The target is a nicotinamidase-related amidase from Pseudomonadota.

Target sequence: MIELLKGFPSNVVAIACHGNVSRQDYDDVLIPAVEKALQSHDKVRMLYEVAPDFTGYDAGAAWEDFKTGMVHFTKWDRIAVITDIEWIAGAVKIFGVFLPSSVRVYPLAEAAQARLWITQAP

Starting minibinder sequence: PFPAMAQVAIKIIKKVKKAGIKDEKEQEKEIKKLIKEMLSDVIDEDDEEDRFYIEDFTKIVLYAIKQSQ

Predicted complex (target, then binder):
Amino acid sequence: MIELLKGFPSNVVAIACHGNVSRQDYDDVLIPAVEKALQSHDKVRMLYEVAPDFTGYDAGAAWEDFKTGMVHFTKWDRIAVITDIEWIAGAVKIFGVFLPSSVRVYPLAEAAQARLWITQAP
Amino acid sequence: PFPAMAQVAIKIIKKVKKAGIKDEKEQEKEIKKLIKEMLSDVIDEDDEEDRFYIEDFTKIVLYAIKQSQ
Repeated sequence: MIELLKGFPSNVVAIACHGNVSRQDYDDVLIPAVEKALQSHDKVRMLYEVAPDFTGYDAGAAWEDFKTGMVHFTKWDRIAVITDIEWIAGAVKIFGVFLPSSVRVYPLAEAAQARLWITQAP
Repeated sequence: PFPAMAQVAIKIIKKVKKAGIKDEKEQEKEIKKLIKEMLSDVIDEDDEEDRFYIEDFTKIVLYAIKQSQ
């Protein structure tokens, strides 16, 4: 399940992943939120929290995740991934090399620092 | 983005290493084959954009293999 987080500026898409995350979760929550933010902004930011109750992704979610990142390749300004899961943190750092945006990974204990950074003026 | 696709990347890296493939061109061929096999239900190979994204993901996985050597 993807939860859309409230209380962020309109150029920030903020979400938390809970339990199993499906293709439908991307199609219904994440992708529409990114598209809405791009209607009003040339560049957008993502705060992506992997909650403690997260269990995994299905293959459709994996492909939609990659395609969403790449189709908006030049539109990402900042991406913050919040996770204690080491394989996610490592892979996001590697994948971030291939984006022109600033990508950071934060542990769950530092979620406040992630929120400060993702809302910070350029 | 990318935490979900990282799960697929890790599985591919393990399979390439287990197969003992060291040559970069052979690694590239095997990675593309594995992407198509593992994601066959969600990839449309007739779609130009999906073919482009397969190439992009392949480059990322190759980079990850080099970093782990």

Every structure and binding outcome described here is a computational prediction, not a measurement.

## Mutant 1: F2H

F2H alters a binder loop residue that nestles among target F66, G69, M70, F95 and L99, its backbone hydrogen-bonded to target D65. Predicted affinity worsens. No reliable pose emerges, but the more polar histidine probably suits these greasy surroundings less well.

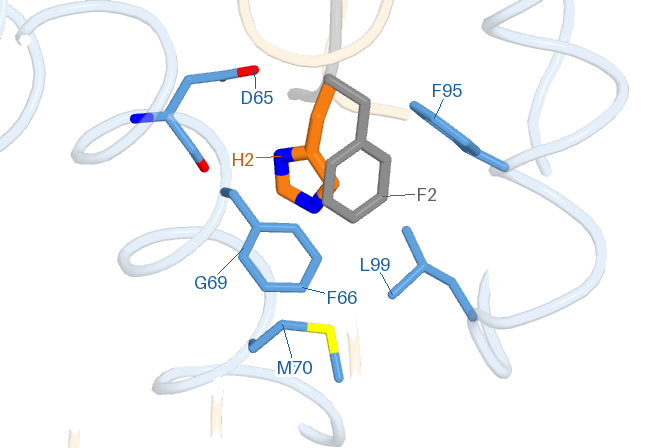
F2H beside target D65, F66, M70 and F95, with the old side chain gray, the new one orange and target residues blue. Dashes in these pictures mark polar contacts in a single prediction; the text goes by what most predictions agree on, which may be fewer bonds.

## Mutant 2: F2L, A4M, L39F

F2L accompanies A4M, where the binder's first helix meets target Y57, A62 and D65, and L39F, where its second meets target A59 and W63. The computed effect on binding is unfavorable. The pose is uncertain; losing the aromatic ring and crowding the other sites are both plausible causes.

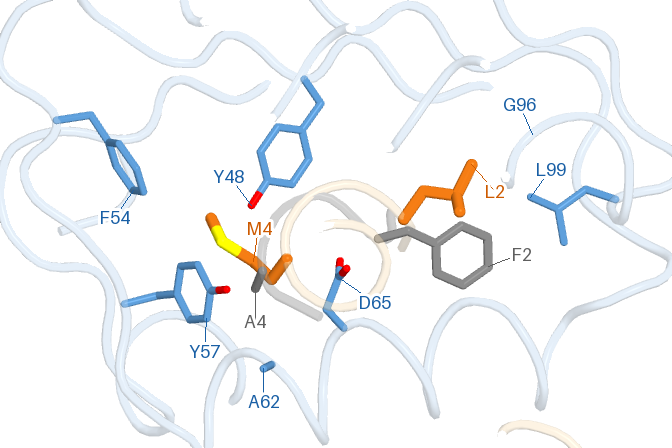
A4M and F2L with target Y57, A62, D65 and L99.

## Mutant 3: F2Y, P3K, L39V

F2Y and L39V join P3K, which replaces a first-helix proline lying against target Y48, Y57, V81, I88 and V92. For this mutant, predicted affinity declines sharply. No dependable pose results. Burying lysine among hydrophobic residues is probably costly, though its share cannot be separated.

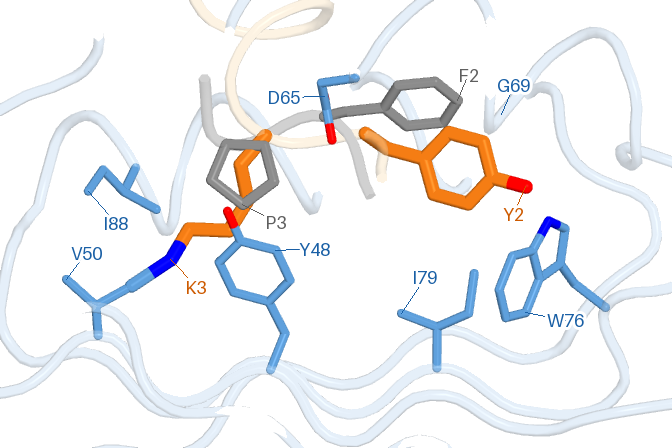
P3K and F2Y with target Y48, D65, W76 and I88.

## Mutant 4: A6G

A6G removes a first-helix methyl group that rests on target W87 and A91. This mutant is expected to bind more strongly than the starting design, and becomes the current lead. Glycine only grazes target W87, A91 and F95. It usually destabilizes helices, so relief of a tight fit may outweigh that cost.

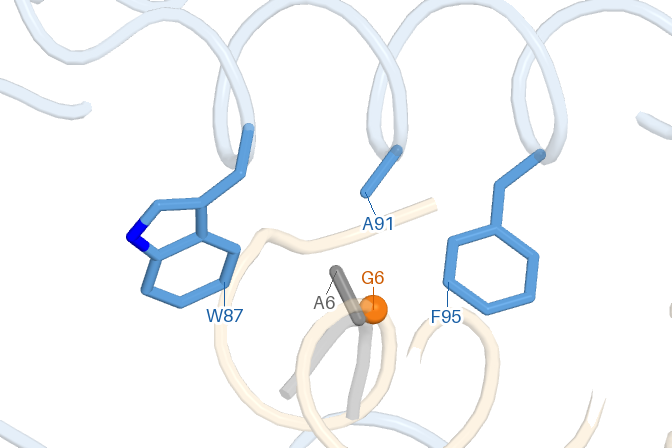
A6G with target W87, A91 and F95.

## Mutant 5: A4R, I54V, Y63E

A4R replaces the alanine beside target Y57 and D65. In the third helix, I54V shortens a side chain touching target W63, and Y63E replaces a ring on target V97 and F98. Should the binder carry all three, its predicted affinity falls steeply. The pose is unresolved, but charges at snug or nonpolar sites are likely liabilities.

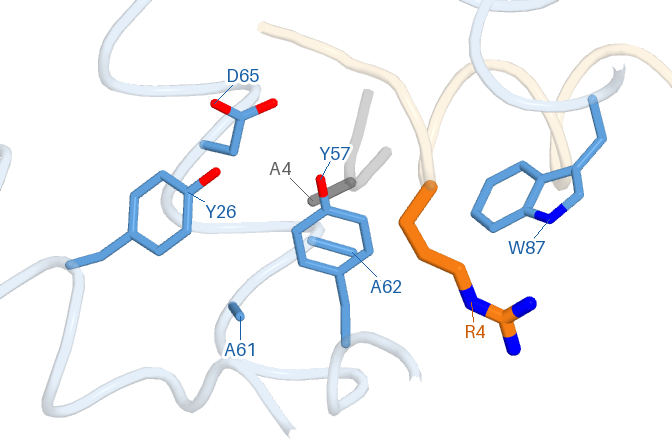
A4R with target Y26, Y57, A62 and D65.

## Mutant 6: V42A

V42A trims a binder loop residue touching target A59, G60 and W63. The binder bearing it is predicted to stick about as well as the current lead, which stays. Alanine retains target W63 and forms a backbone hydrogen bond to target R23, while binder D50 gains one to W63. These may offset the lost packing.

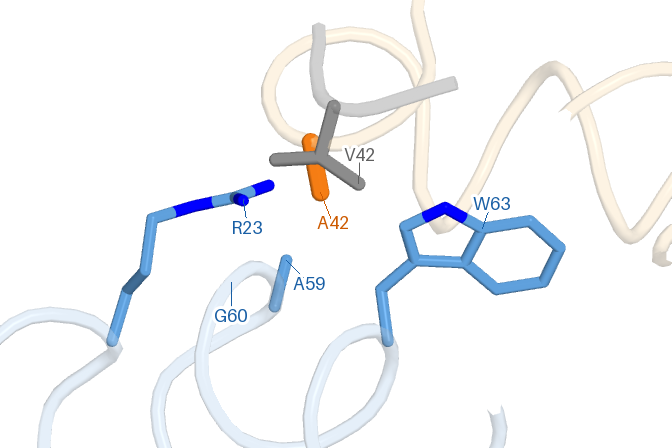
V42A with target R23, A59, G60 and W63.

## Mutant 7: L39F

L39F, now alone, enlarges the leucine against target A59 and W63. Modelled affinity worsens. The ring additionally reaches target A62, but binder V42 loses target A59 and G60, and binder D50 no longer rests against W63. The added bulk seems to displace its neighbors.

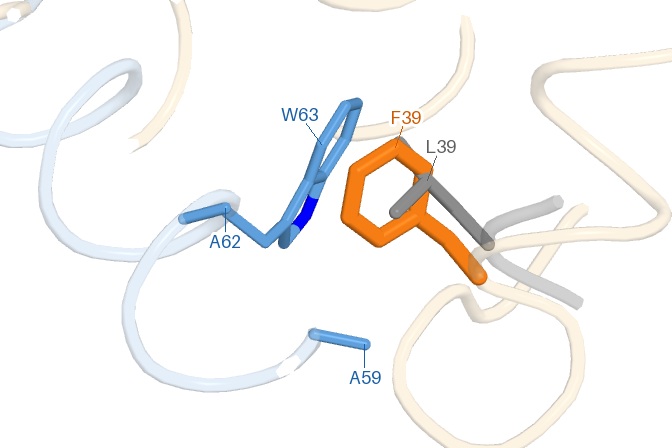
L39F with target A59, A62 and W63.

## Mutant 8: I10L, R51Q

I10L reshapes a first-helix contact with target W87, and R51Q changes a third-helix residue with no lasting target contact. The computed effect is roughly neutral, and neither is kept. Leucine still meets W87 and glutamine remains unengaged, consistent with a little-changed interface.

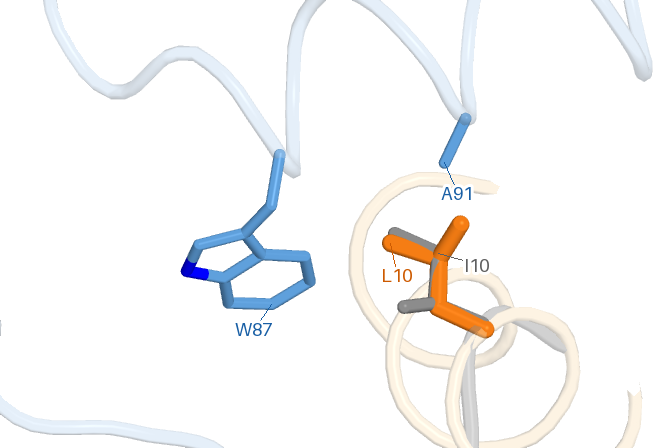
I10L with target W87 and A91.

## Mutant 9: F2H

F2H is applied to the lead containing A6G, in which binder F2 steadily contacts only target G69. Predicted affinity declines greatly. No trustworthy pose emerges, and the sparse contact of the old ring does not explain so large a loss.

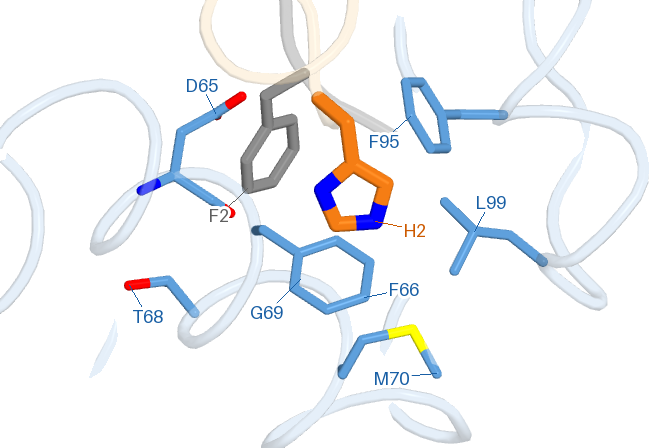
F2H with target F66, G69, M70 and F95.

## Mutant 10: D50Y, I60E, A64E

In the third helix, D50Y replaces an aspartate that touches target W63 and forms a salt bridge with target K67. I60E alters a contact with target F66, F95 and F98, and A64E one with target I94. Binding is expected to be much weaker than the current lead's. Placement is uncertain, but carboxylates would probably shed water against this nonpolar face with little compensation.

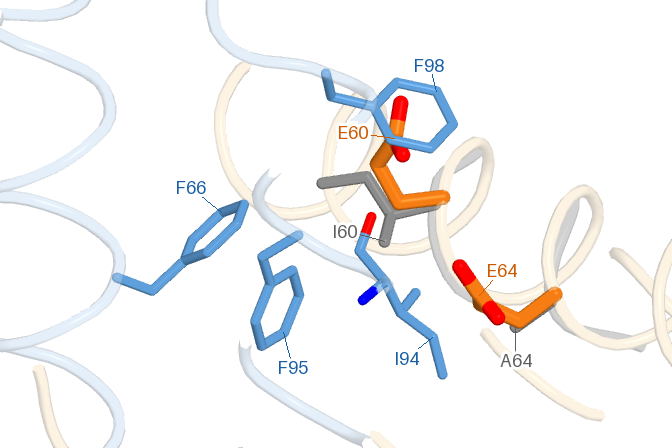
I60E and A64E, laid onto the earlier design's pose, with target F66, I94, F95 and F98.

## Mutant 11: A9E, D50W, Y63I

A9E lengthens a first-helix residue that just brushes target F95, D50W removes the salt bridge to target K67, and Y63I replaces the ring on target V97 and F98. Should the binder carry these, its predicted affinity holds about steady; none is retained.

Glutamate lies against target A91 and F95, while tryptophan only skims target W63, and isoleucine target F98. Binder D56 loses target F66, but hydrogen bonds appear from binder Q7 to the target's Y57 backbone and from the binder's V42 backbone to target R23. Gains and losses may cancel.

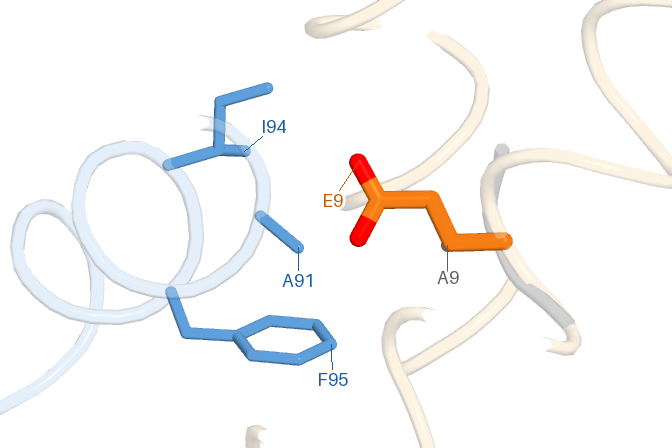
A9E with target A91, I94 and F95.

## Mutant 12: Y53L

Y53L replaces a third-helix tyrosine set among target W63, F66, K67 and M70. The binder bearing it is predicted to stick better than the current lead, and takes its place. Leucine keeps the same partners, binder Q7 gains a hydrogen bond to the target's Y57 backbone, and binder D56 loses target F66. A compact nonpolar side chain may settle more easily here.

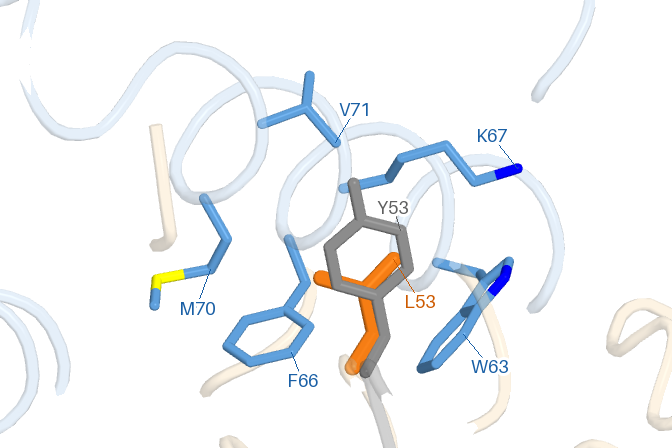
Y53L with target W63, F66, K67 and M70.

## Mutant 13: F2H

F2H now enters a lead whose F2 lies against target F66, G69, M70, F95 and L99. Computed affinity worsens greatly. The mutant cannot be placed reliably, but the result again suggests that histidine is a poor substitute for a nonpolar ring.

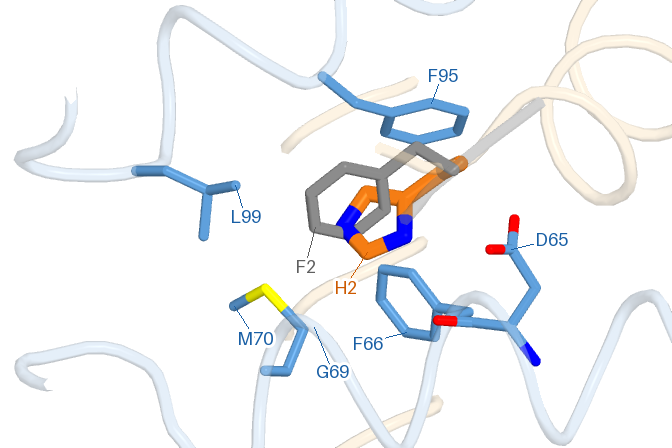
F2H with target F66, M70, F95 and L99.

## Mutant 14: A4W, L53T

A4W enlarges the alanine against target Y57, A62 and D65, and L53T shortens the leucine among target W63, F66, K67 and M70. The predicted effect is unfavorable.

Tryptophan hydrogen-bonds to target Y26 and Y48 and reaches target F54, W87 and I88, and further hydrogen bonds form elsewhere. However, binder P1 loses target W76, binder P3 loses target Y57 and V81, and threonine misses target M70. The new contacts apparently fail to repay the disturbed packing, though either mutation could be responsible.

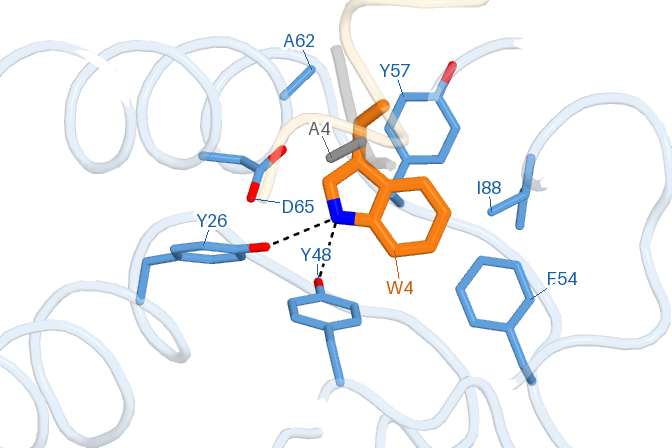
A4W with target Y26, Y48, F54 and Y57.

## Mutant 15: F2K

F2K puts a charged chain in place of the ring among target F66, M70, F95 and L99. For this mutant, modelled affinity declines steeply. No convincing pose is found; the cost of burying a charge is the likely reason.

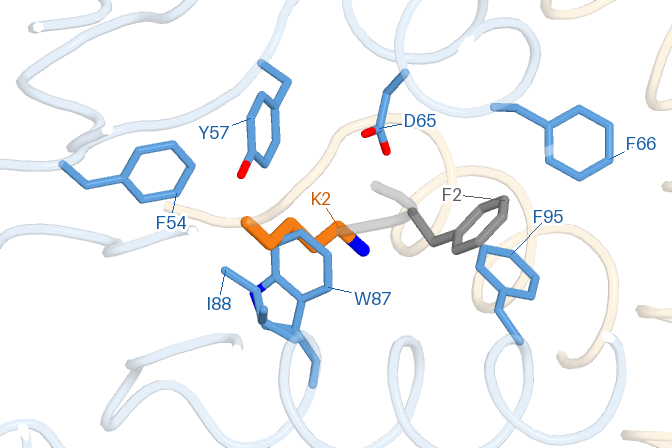
F2K, laid onto the earlier design's pose, with target D65, F66 and F95.

## Mutant 16: A4R, F57Y

A4R replaces the alanine beside target Y57, A62 and D65, while F57Y adds a hydroxyl to a third-helix ring touching target F66 and F95. This mutant is expected to bind far more weakly than the current lead. Its pose is doubtful. Arginine may be too large despite the nearby acid, and the hydroxyl may lack a partner.

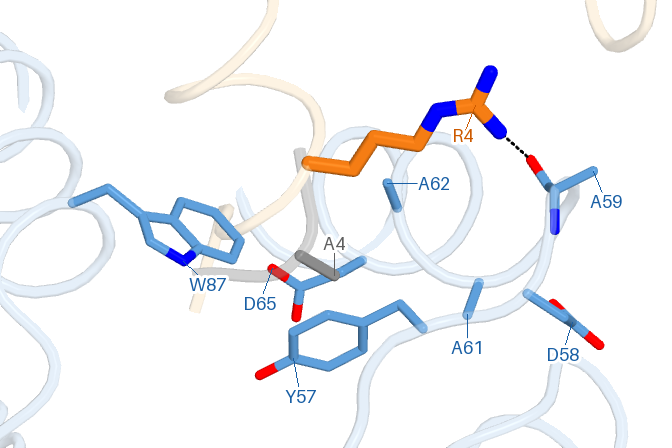
A4R with target Y57, D58, A62 and D65.

## Mutant 17: A9L, V61A

A9L extends the alanine that grazes target F95, and V61A trims a third-helix residue without persistent target contact. Should the binder carry both, its predicted affinity rises, and they pass into the current lead. Leucine reaches target A91, I94 and F95, while the new alanine stays unengaged. Added hydrophobic cover is a plausible reason, although neither mutation is tested alone.

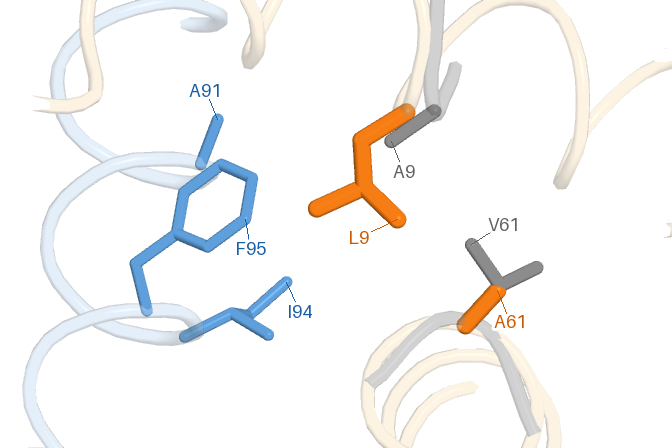
A9L and V61A with target A91, I94 and F95.

## Mutant 18: F2H, P3A, E49K

F2H accompanies P3A, at the proline against target Y48, V81 and V92, and E49K, at a third-helix glutamate skimming target K67 and V71. The binder bearing them is predicted to stick far worse than the current lead.

Histidine keeps the phenylalanine's partners, but proximity need not mean suitable chemistry. Alanine retains target Y48 and gains a backbone hydrogen bond to target D65, yet loses V81 and V92; lysine makes no stable contact. Poorer hydrophobic burial at the binder's N-terminus probably contributes.

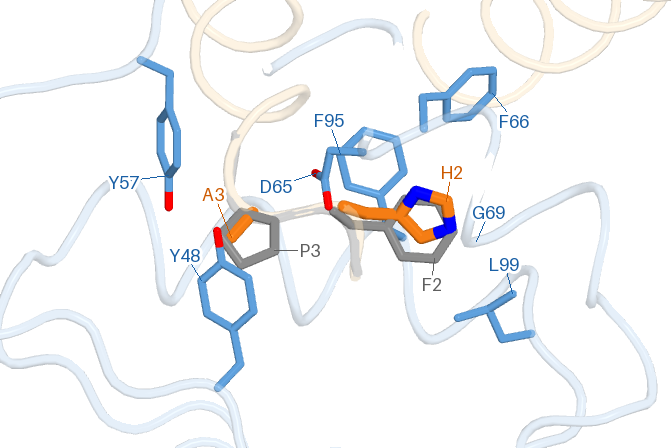
F2H and P3A with target Y48, D65, F66 and F95.

## Mutant 19: I35L, V42I, Q67M

V42I enlarges the loop valine on target A59, G60 and W63. I35L, in the second helix, and Q67M, in the third, change residues with no regular target contact. Predicted affinity improves, and all three are kept.

Leucine now reaches target W63, isoleucine keeps the valine's partners and methionine remains unengaged, while binder F57 loses target F95. Fuller enclosure of W63 may explain the gain, which cannot be assigned to one mutation.

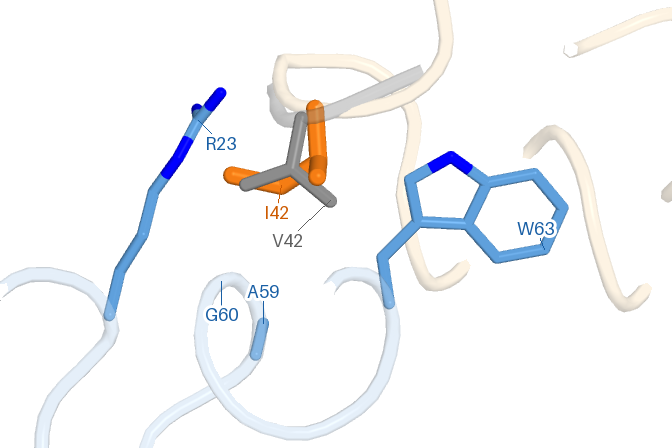
V42I with target R23, A59, G60 and W63.

## What the predictions favor

Mutant 19 is the best design overall, with far better predicted binding than the start. It carries A6G, A9L, I35L, V42I, Y53L, V61A and Q67M.

Final sequence: PFPAMGQVLIKIIKKVKKAGIKDEKEQEKEIKKLLKEMLSDIIDEDDEEDRFLIEDFTKIALYAIKMSQ

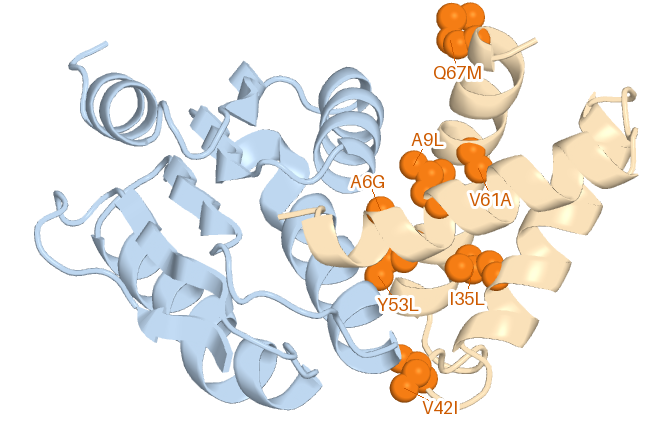
The final complex, with the target pale blue, the binder pale orange and side chains that differ from the start as orange spheres.

The predictions favor a closely fitted, largely hydrophobic binder. Its N-terminal P1, F2 and P3 sit among nonpolar and aromatic target residues, while the backbone of binder F2, A4 and M5 hydrogen-bonds to target D65. Phenylalanine at binder position 2 is the clearest preference. Small residues appear to suit the positions nearby: glycine outperforms alanine at 6, and every mutant enlarging A4 fares worse, though always alongside other mutations.

Around target W63, medium-sized aliphatic side chains are favored: binder L35, L39, I42, I43 and L53, bordered by the salt bridge from binder D50 to target K67. The target face formed by F66, I94, F95 and F98 is covered by binder L9, F57, I60, Y63 and A64.

The predictions argue against histidine or lysine at binder position 2 and phenylalanine at 39, and prefer leucine to tyrosine at 53. Combined mutations suggest, less firmly, avoiding charge at 3, 4, 60 and 64. Added bulk seems useful where it reaches uncovered hydrophobic surface without pushing established contacts aside.